# Fitting an antibody to a Sphingomonadales monooxygenase

The site on this antibiotic biosynthesis monooxygenase from Sphingomonadales poses a mixed chemical problem. Its helices and loops present phenylalanine, valine, leucine and alanine side by side with acidic and basic residues. A binder has to cover the greasy surface without stranding the charges, which are costly to take out of water.

The binder is an antibody Fv, and residues are numbered sequentially along each chain rather than by an antibody convention. All structures and outcomes here are computed, and none comes from a binding measurement.

Target sequence: MIRSARWIELVACPGRERDVAAFLIDALPVAQRDEGVRCWFGIRLDHSTFAIFYAFDSGEVGEAQFSAAFAEVLKDRSGSLLSQEPKIRSADVLAAKLREGD

Starting design: VH: QVQLVQSGAEVKKPGASVKVSCKASGYTSTKSLINWVRQAPGQGLEWIGVIFHKAGSTWLDQKFKDRVTITVDKSTSTAYMELSSLRSEDTAVYYCARRDISNFYFDYWGQGTLVTVSS VL: EIVLTQSPATLSLSPGERATLSCRASESLEGREYLILNWFQQKPGQPPKLLIHATSTLASGVPSRFSGSGSGTDFTLTISSLEPEDFAVYFCQQTILLLSTFGGGTKVEIK

Here is the predicted structure of the unmutated complex.
Amino acid sequence: MIRSARWIELVACPGRERDVAAFLIDALPVAQRDEGVRCWFGIRLDHSTFAIFYAFDSGEVGEAQFSAAFAEVLKDRSGSLLSQEPKIRSADVLAAKLREGD
Amino acid sequence: QVQLVQSGAEVKKPGASVKVSCKASGYTSTKSLINWVRQAPGQGLEWIGVIFHKAGSTWLDQKFKDRVTITVDKSTSTAYMELSSLRSEDTAVYYCARRDISNFYFDYWGQGTLVTVSS
Amino acid sequence: EIVLTQSPATLSLSPGERATLSCRASESLEGREYLILNWFQQKPGQPPKLLIHATSTLASGVPSRFSGSGSGTDFTLTISSLEPEDFAVYFCQQTILLLSTFGGGTKVEIK
Repeated sequence: MIRSARWIELVACPGRERDVAAFLIDALPVAQRDEGVRCWFGIRLDHSTFAIFYAFDSGEVGEAQFSAAFAEVLKDRSGSLLSQEPKIRSADVLAAKLREGD
Repeated sequence: QVQLVQSGAEVKKPGASVKVSCKASGYTSTKSLINWVRQAPGQGLEWIGVIFHKAGSTWLDQKFKDRVTITVDKSTSTAYMELSSLRSEDTAVYYCARRDISNFYFDYWGQGTLVTVSS
Repeated sequence: EIVLTQSPATLSLSPGERATLSCRASESLEGREYLILNWFQQKPGQPPKLLIHATSTLASGVPSRFSGSGSGTDFTLTISSLEPEDFAVYFCQQTILLLSTFGGGTKVEIK
């Protein structure tokens, strides 16, 4: 049962927007191999602002651990890719619909 | 200074399971990724999967996702790879290899563990 | 998924000769600074040993006769003058974030 979610906001440095977009696209295979991740979206909100939204079952080991691994990968890149540190928010999922079989 | 010491060789029958250990000494980091790679006799290297030591999160190659479990015991700095439903094609040397999550290369390798699957 | 194709499968050379080993990626690695192309050496009965990371950076203790180059889809390992200890199998490797793949290898053999 999907009970928890994480929102990560990423603001690209001027001129680095394509590189942030490529990073999110290339992160999809990592998310696909994490069985604890029930859905995962790399999102572009506007020209320079991006996000990752993903949700998982309550009590999954991957909740904080997936965020920590991804944050470590971003750490060496934040000084050159992002104009600010990633903003991470945790959320409780009150309702969810995922299309089965797709 | 960093050492990865693996468990000894194993001989198994088809259908059994094997669990290989990889103990890290000399340096243990919350940023460590322990990768598992195998090499069948006379063949190339095949990546199996990885565990993030700090979080215990794992990522597997899709071909192994239903048969491999990777775990870590933080108190002993030991990673484990268990492969189930063994077949003769699983006969290989199994390596663990360390990577710092901020790097993109394997800097230390275990000595390898030969797993032989025979009837 | 990025597939790495190494060629030739076998390279037969004598000590003192120049060896050129190729690794081709199934899609461009250019502009993906977190995708790193590495080279490993493996001798019989031993685990692989890192030679080069980040396409061209020699690992600690690796002799200067080894060099790496390339960009986009095409990468090369060069051994300027083969020494007896250089006859081994060489693998390229790439890592996308947390996931890794290896090339099929090139065996450098004495002949």

Each variant is made from the best design so far, initially the starting design, and compared with it.

## The loops facing the target's helices

What follows from light-chain Gly31Ser + Leu97Tyr?

Prediction: Affinity is lower, and the variant cannot be placed reliably on the target. Gly31 in CDR-L1 only grazes target Asp19, whereas Leu97 in CDR-L3 rests on target Phe23, Ala27 and Val30. Tyrosine may be too bulky for that nonpolar patch, or the loop may need glycine's flexibility. Neither swap is kept.

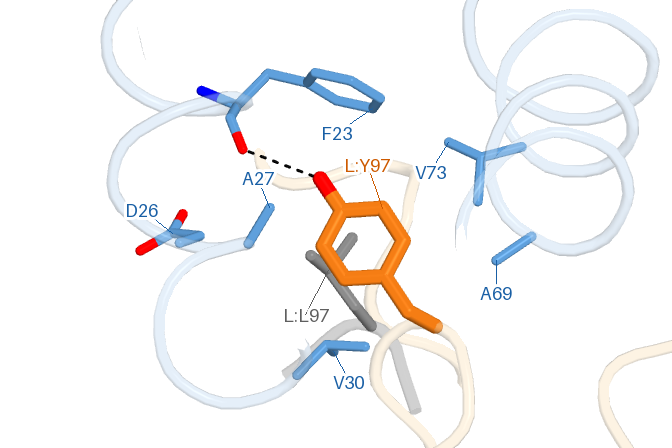
Light-chain Leu97Tyr near target Phe23, Ala27 and Val30, with the old side chain gray, the new one orange and target residues blue. These views use one predicted model apiece and draw its polar contacts as dashes; the text follows the consensus of the predictions, so the two can differ.

How does heavy-chain Phe52Asn, in CDR-H2, compare?

Prediction: It scores about level, so Phe52 stays. The ring covers target Ala68 and Ala69, while the smaller, polar asparagine just brushes target Gln65. Heavy-chain Trp59 and light-chain Leu98 now also reach Gln65, perhaps offsetting this and other lost contacts.

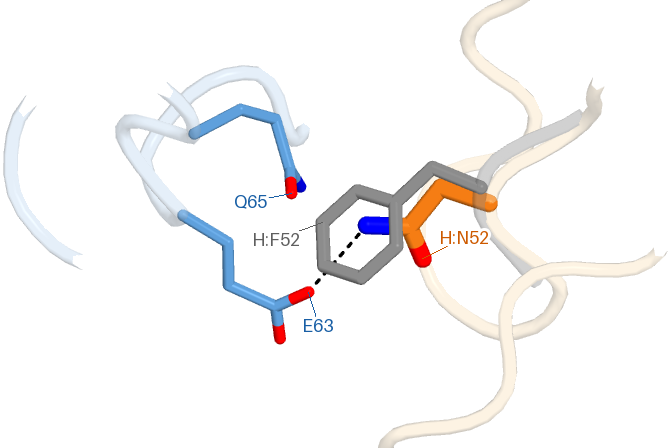
Heavy-chain Phe52Asn near target Glu63 and Gln65, with the old binder laid onto the new pose.

What about heavy-chain Ser102Val + light-chain Ile96Val?

Prediction: Affinity is essentially unchanged, and the pair is set aside. In CDR-H3, position 102 trades a glancing contact with target Asp76 for one with Glu72. In CDR-L3, Ile96 lies against target Asp26, which the shorter valine hardly reaches. Neither valine finds much nonpolar surface to bury.

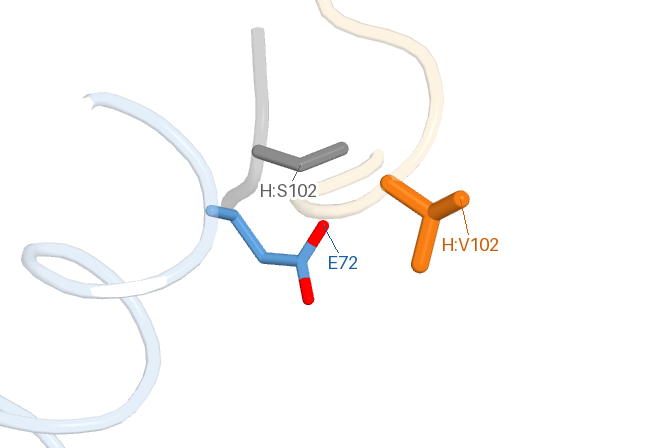
Heavy-chain Ser102Val near target Glu72, with the old binder laid onto the new pose.

## Aromatic positions and their neighbours

What does light-chain Tyr34Thr + Leu99Ala do?

Prediction: The variant scores below the starting design, with no dependable binding pose, and is dropped. Tyr34 in CDR-L1 lies against target Phe23 and Asp26, hydrogen bonding to Asp26 and the Ala22 backbone. Leu99 in CDR-L3 covers target Pro29, Val30 and Arg33. Shrinking both probably removes too much packing, though their shares cannot be separated.

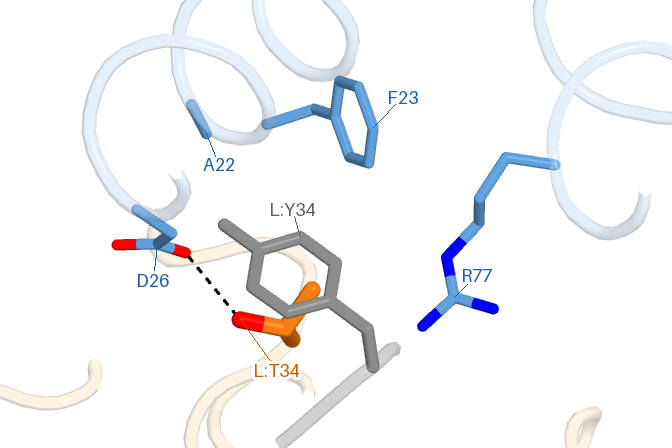
Light-chain Tyr34Thr near target Ala22, Phe23, Asp26 and Arg77.

How does heavy-chain Trp59Phe + light-chain Tyr34Phe fare?

Prediction: Affinity is higher, and both swaps enter the best design so far. In CDR-H2, Phe59 keeps tryptophan's packing on target Val30, Arg33 and Asp34 but loses the hydrogen bond to the Val30 backbone. Light-chain Phe34 gives up tyrosine's hydrogen bonds and settles among target Phe23, Val73, Leu74, Arg77 and Leu81. Burial in this largely greasy pocket may outweigh the lost bonds, but the pair alone cannot assign credit.

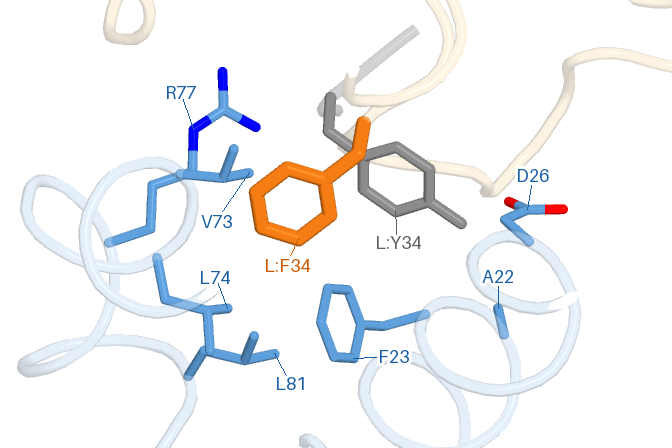
Light-chain Tyr34Phe with target Ala22, Phe23, Asp26, Val73, Leu74, Arg77 and Leu81.

What is the effect of heavy-chain Ala55Ser + light-chain Glu33Ala?

Prediction: Affinity is far lower, no trustworthy pose emerges, and both swaps are discarded. Ala55 in CDR-H2 rests on target Gln65. Glu33 in CDR-L1 forms salt bridges with target Arg16 and Arg77, despite lying near the like charge of Asp19. Removing that carboxylate is the likelier cause, although the serine may contribute.

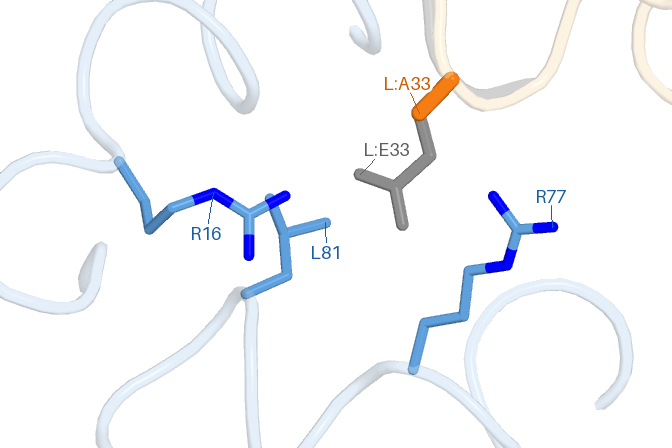
Light-chain Glu33Ala near target Arg16, Arg77 and Leu81, with the variant laid onto the earlier design's pose.

Does heavy-chain Phe59Tyr make a difference?

Prediction: It scores above the best design so far and is carried forward. The ring still covers target Val30 and Asp34 but leaves Arg33, and heavy-chain Ser102 gains a hydrogen bond to target Asp76. A hydroxyl may suit this partly charged edge, yet it makes no steady hydrogen bond to the target, so the contacts explain the gain only in part.

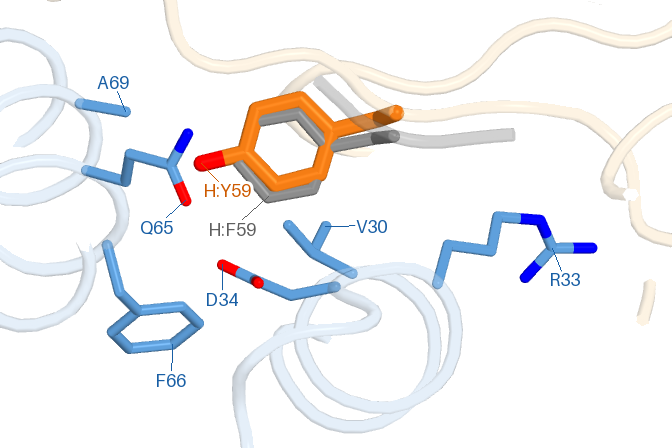
Heavy-chain Phe59Tyr near target Val30, Arg33, Asp34 and Gln65.

## The contact loops and the residues behind them

What happens with heavy-chain Ser32Asp + Ile101Phe?

Prediction: Affinity is lower, and the pair is not kept. Position 32 in CDR-H1 has no steady target contact with either side chain. In CDR-H3, Phe101 meets the same target residues as isoleucine: Ala69, Glu72 and Val73. A flat ring may fit this helix less well than a branched chain, but the contacts leave the cause open.

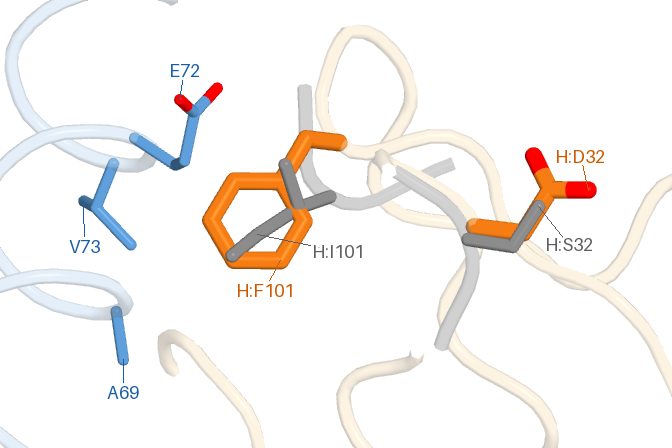
Heavy-chain Ser32Asp + Ile101Phe with target Ala69, Glu72 and Val73.

Where does light-chain Leu35Ile + Thr95Ile land?

Prediction: The variant scores above the best design so far and replaces it. Neither original residue touches the target consistently. Ile35 in CDR-L1 now leans on target Asp26, as light-chain Arg32 and Ile96 stop packing there, while Ile95 in CDR-L3 remains out of contact. Heavy-chain Tyr59 picks up target Arg33, and light-chain Phe34 gains packing on target Leu74. The isoleucines may help seat the loops, though neither is tested alone.

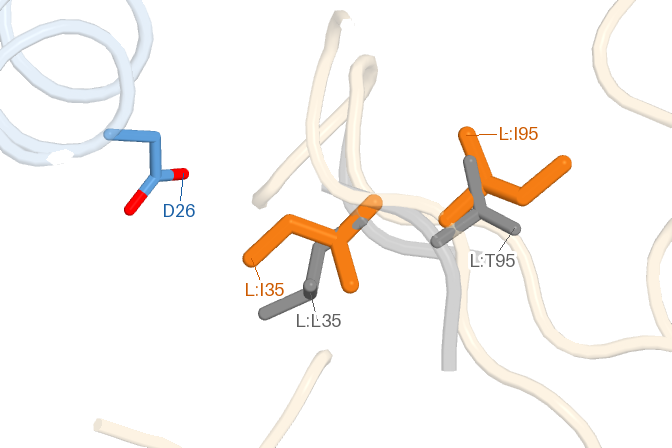
Light-chain Leu35Ile + Thr95Ile with target Asp26.

What comes of heavy-chain Tyr59Arg?

Prediction: Affinity is far lower, so Tyr59 stays. Arginine forms a salt bridge with target Asp34 and hydrogen bonds to the Val30 and Gln65 backbones, but loses tyrosine's packing on Arg33. Light-chain Glu33 also loses its salt bridge to target Arg77. The new bonds may not repay the cost of partly burying a charge where a ring had been.

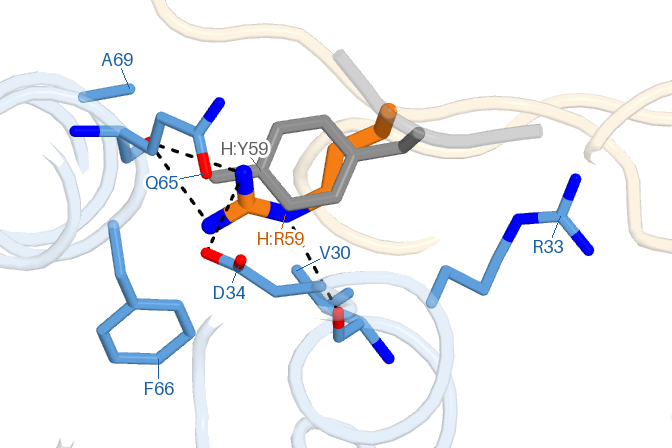
Heavy-chain Tyr59Arg among target Val30, Arg33, Asp34, Gln65 and Phe66.

What does heavy-chain Ile101Phe do by itself?

Prediction: It scores far below the best design so far and is discarded. The ring touches target Ala69 and Glu72 but misses Val73, which isoleucine covers. The salt bridge from heavy-chain Lys54 to target Glu72 also disappears. This isolated swap suggests that the spot needs a compact aliphatic shape, and that added hydrophobic bulk is no substitute.

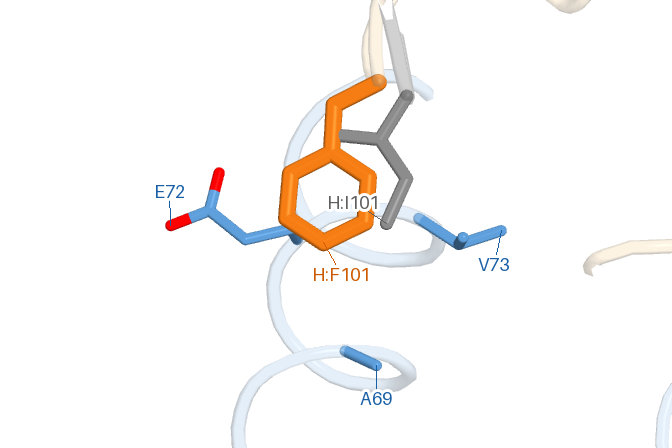
Heavy-chain Ile101Phe beside target Ala69, Glu72 and Val73.

And heavy-chain Ser57Gly + Ile101Phe?

Prediction: Affinity is lower, and neither swap is retained. Glycine in CDR-H2 gives up most of serine's contact with target Gln65. Phe101 shifts from target Glu72 to Phe70 while keeping Ala69 and Val73, and the heavy-chain Lys54 salt bridge is again lost. The ring seems hard to accommodate even in this position.

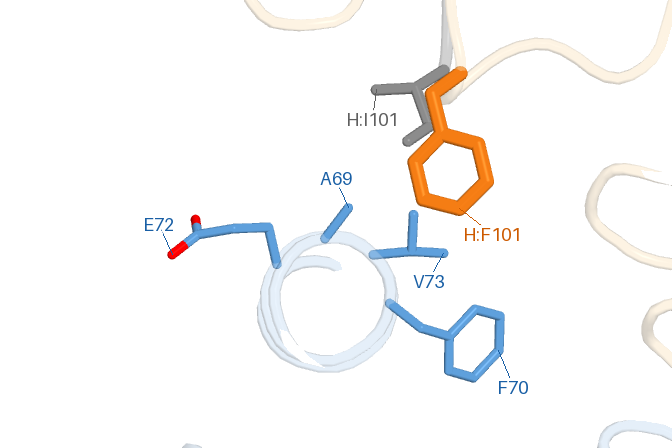
Heavy-chain Ile101Phe beside target Ala69, Phe70, Glu72 and Val73.

How does heavy-chain Ile101Phe + light-chain Leu29Phe compare?

Prediction: This variant scores below the best design so far and is dropped. Position 29 in CDR-L1 makes no lasting target contact as leucine or phenylalanine. Phe101 keeps target Glu72 and Val73 but leaves Ala69, and heavy-chain Lys54 again parts from Glu72. Given its effect alone, Phe101 is the probable cause.

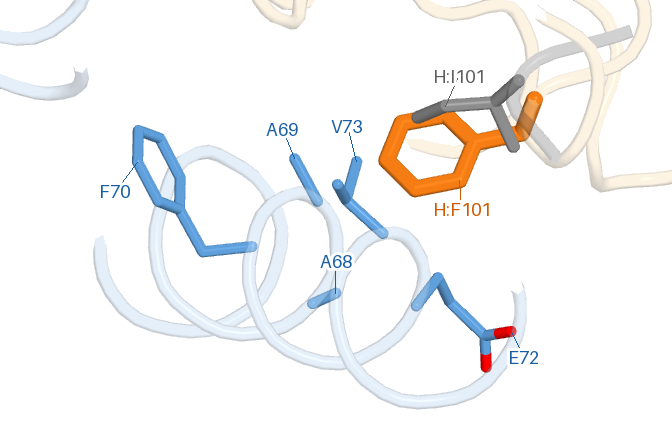
Heavy-chain Ile101Phe beside target Ala69, Glu72 and Val73.

## In and around CDR-H1, CDR-H2 and CDR-L1

What results from heavy-chain His53Pro + light-chain Leu29Phe?

Prediction: Affinity is about the same, and the pair is not adopted. Neither position holds a steady target contact before or after. Heavy-chain Lys31 gains a salt bridge to target Asp76 while light-chain Glu33 loses its bridge to target Arg77, changes that may roughly cancel.

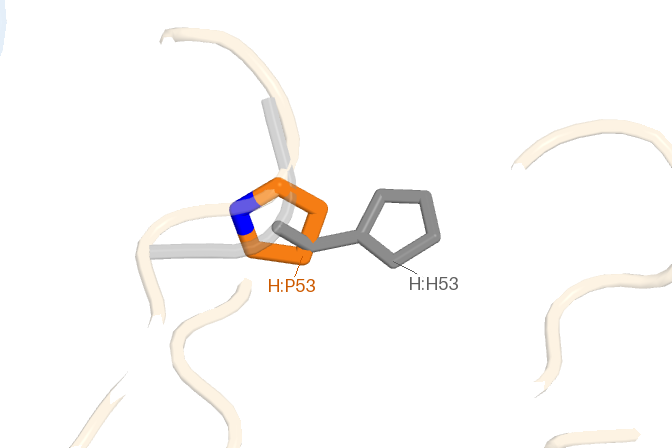
Heavy-chain His53Pro, with no target residue close enough to be drawn.

How does heavy-chain Ser32Asp + Ile101Phe behave now that light-chain Ile35 and Ile95 are present?

Prediction: It again scores below the best design so far and is left out. Asp32 finds no steady partner on the target, and Phe101 loses target Ala69 while keeping Glu72 and Val73. The light-chain isoleucines apparently do not make the ring acceptable.

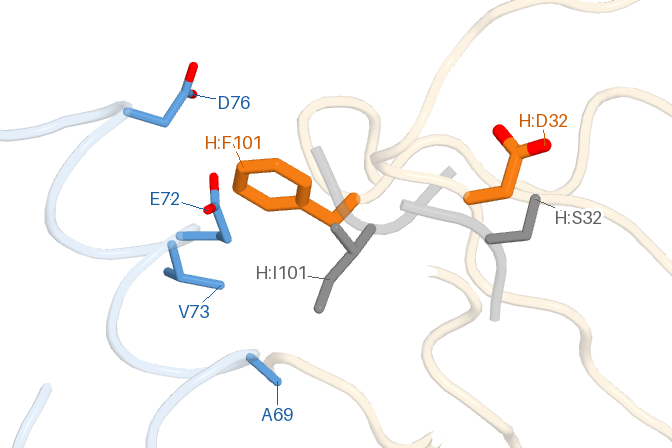
Heavy-chain Ser32Asp + Ile101Phe with target Ala69, Glu72, Val73 and Asp76.

What about heavy-chain Ser32Asp + light-chain Leu29Phe?

Prediction: Affinity hardly moves, so the design stays as it is. Both positions remain off the contact surface, and their tolerance here further implicates Phe101 in the earlier pairs. Light-chain Glu33 and Phe34 lose packing on target Arg77 and Leu74 respectively, so those losses alone seem to cost little.

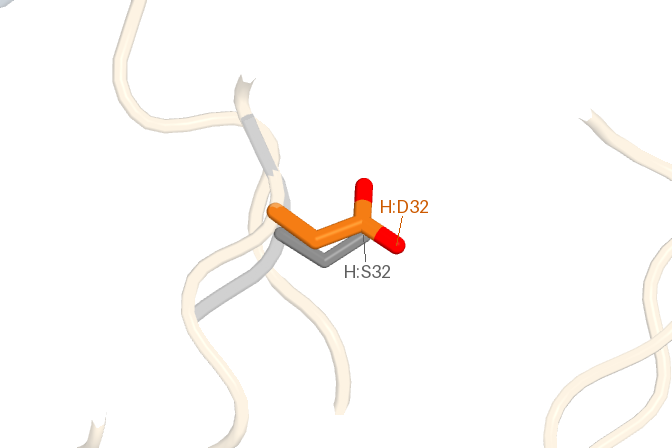
Heavy-chain Ser32Asp, with no target residue near enough to be drawn.

What does light-chain Phe34Tyr, a return to the starting residue, do?

Prediction: Affinity is lower, so Phe34 stays. Tyrosine hydrogen bonds to target Asp26 and the Phe23 backbone and still packs on Phe23, but it abandons Val73, Leu74, Arg77 and Leu81. The hydroxyl appears to draw the ring out of the pocket. This single swap supports a real contribution from Phe34 to the earlier paired gain.

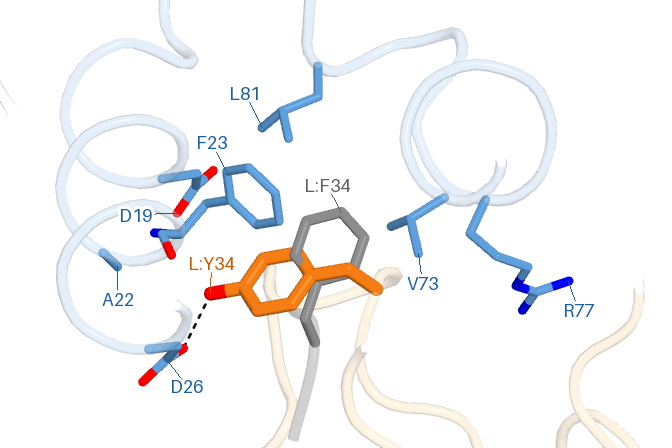
Light-chain Phe34Tyr with target Phe23, Asp26, Val73, Arg77 and Leu81.

## The whole interface

The best design overall carries heavy-chain Trp59Tyr and light-chain Tyr34Phe + Leu35Ile + Thr95Ile. Its predicted affinity is far higher than that of the starting design, and its interface is modelled with moderate confidence.

Final design: VH: QVQLVQSGAEVKKPGASVKVSCKASGYTSTKSLINWVRQAPGQGLEWIGVIFHKAGSTYLDQKFKDRVTITVDKSTSTAYMELSSLRSEDTAVYYCARRDISNFYFDYWGQGTLVTVSS VL: EIVLTQSPATLSLSPGERATLSCRASESLEGREFIILNWFQQKPGQPPKLLIHATSTLASGVPSRFSGSGSGTDFTLTISSLEPEDFAVYFCQQIILLLSTFGGGTKVEIK

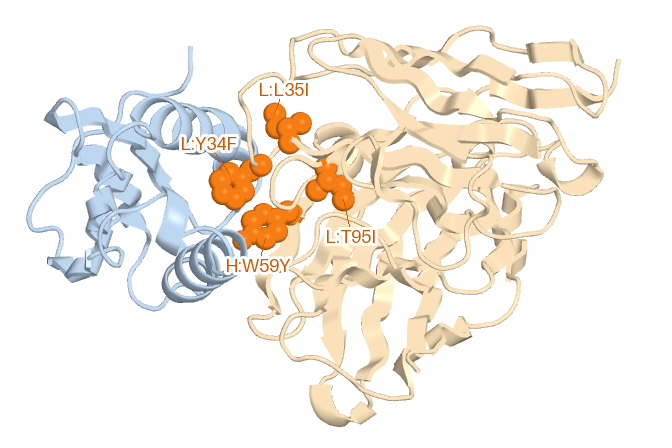
The whole final complex, with the target pale blue, the binder pale orange and side chains that differ from the start as orange spheres.

The predictions favor a nonpolar core with charged partners around it. Light-chain position 34 wants a ring without a hydroxyl, seated among target Phe23, Val73, Leu74 and Leu81. Heavy-chain position 101 prefers isoleucine to phenylalanine against target Ala69, Glu72 and Val73. Heavy-chain position 59 suits a neutral aromatic over target Val30, Arg33 and Asp34, with tyrosine ahead of phenylalanine.

Evidence from paired swaps is less direct. It favors keeping light-chain Leu97 and Leu99 around target Val30, the acidic light-chain Glu33 between target Arg16 and Arg77, and light-chain Ile35 and Ile95 together. Heavy-chain positions 32, 52 and 53 and light-chain position 29 tolerate the swaps tried.

The predictions argue against arginine at heavy-chain 59, phenylalanine at heavy-chain 101, and shrinking light-chain 34 and 99 together. At heavy-chain 59 and light-chain 34, avoid trading a well-seated ring for extra hydrogen bonds.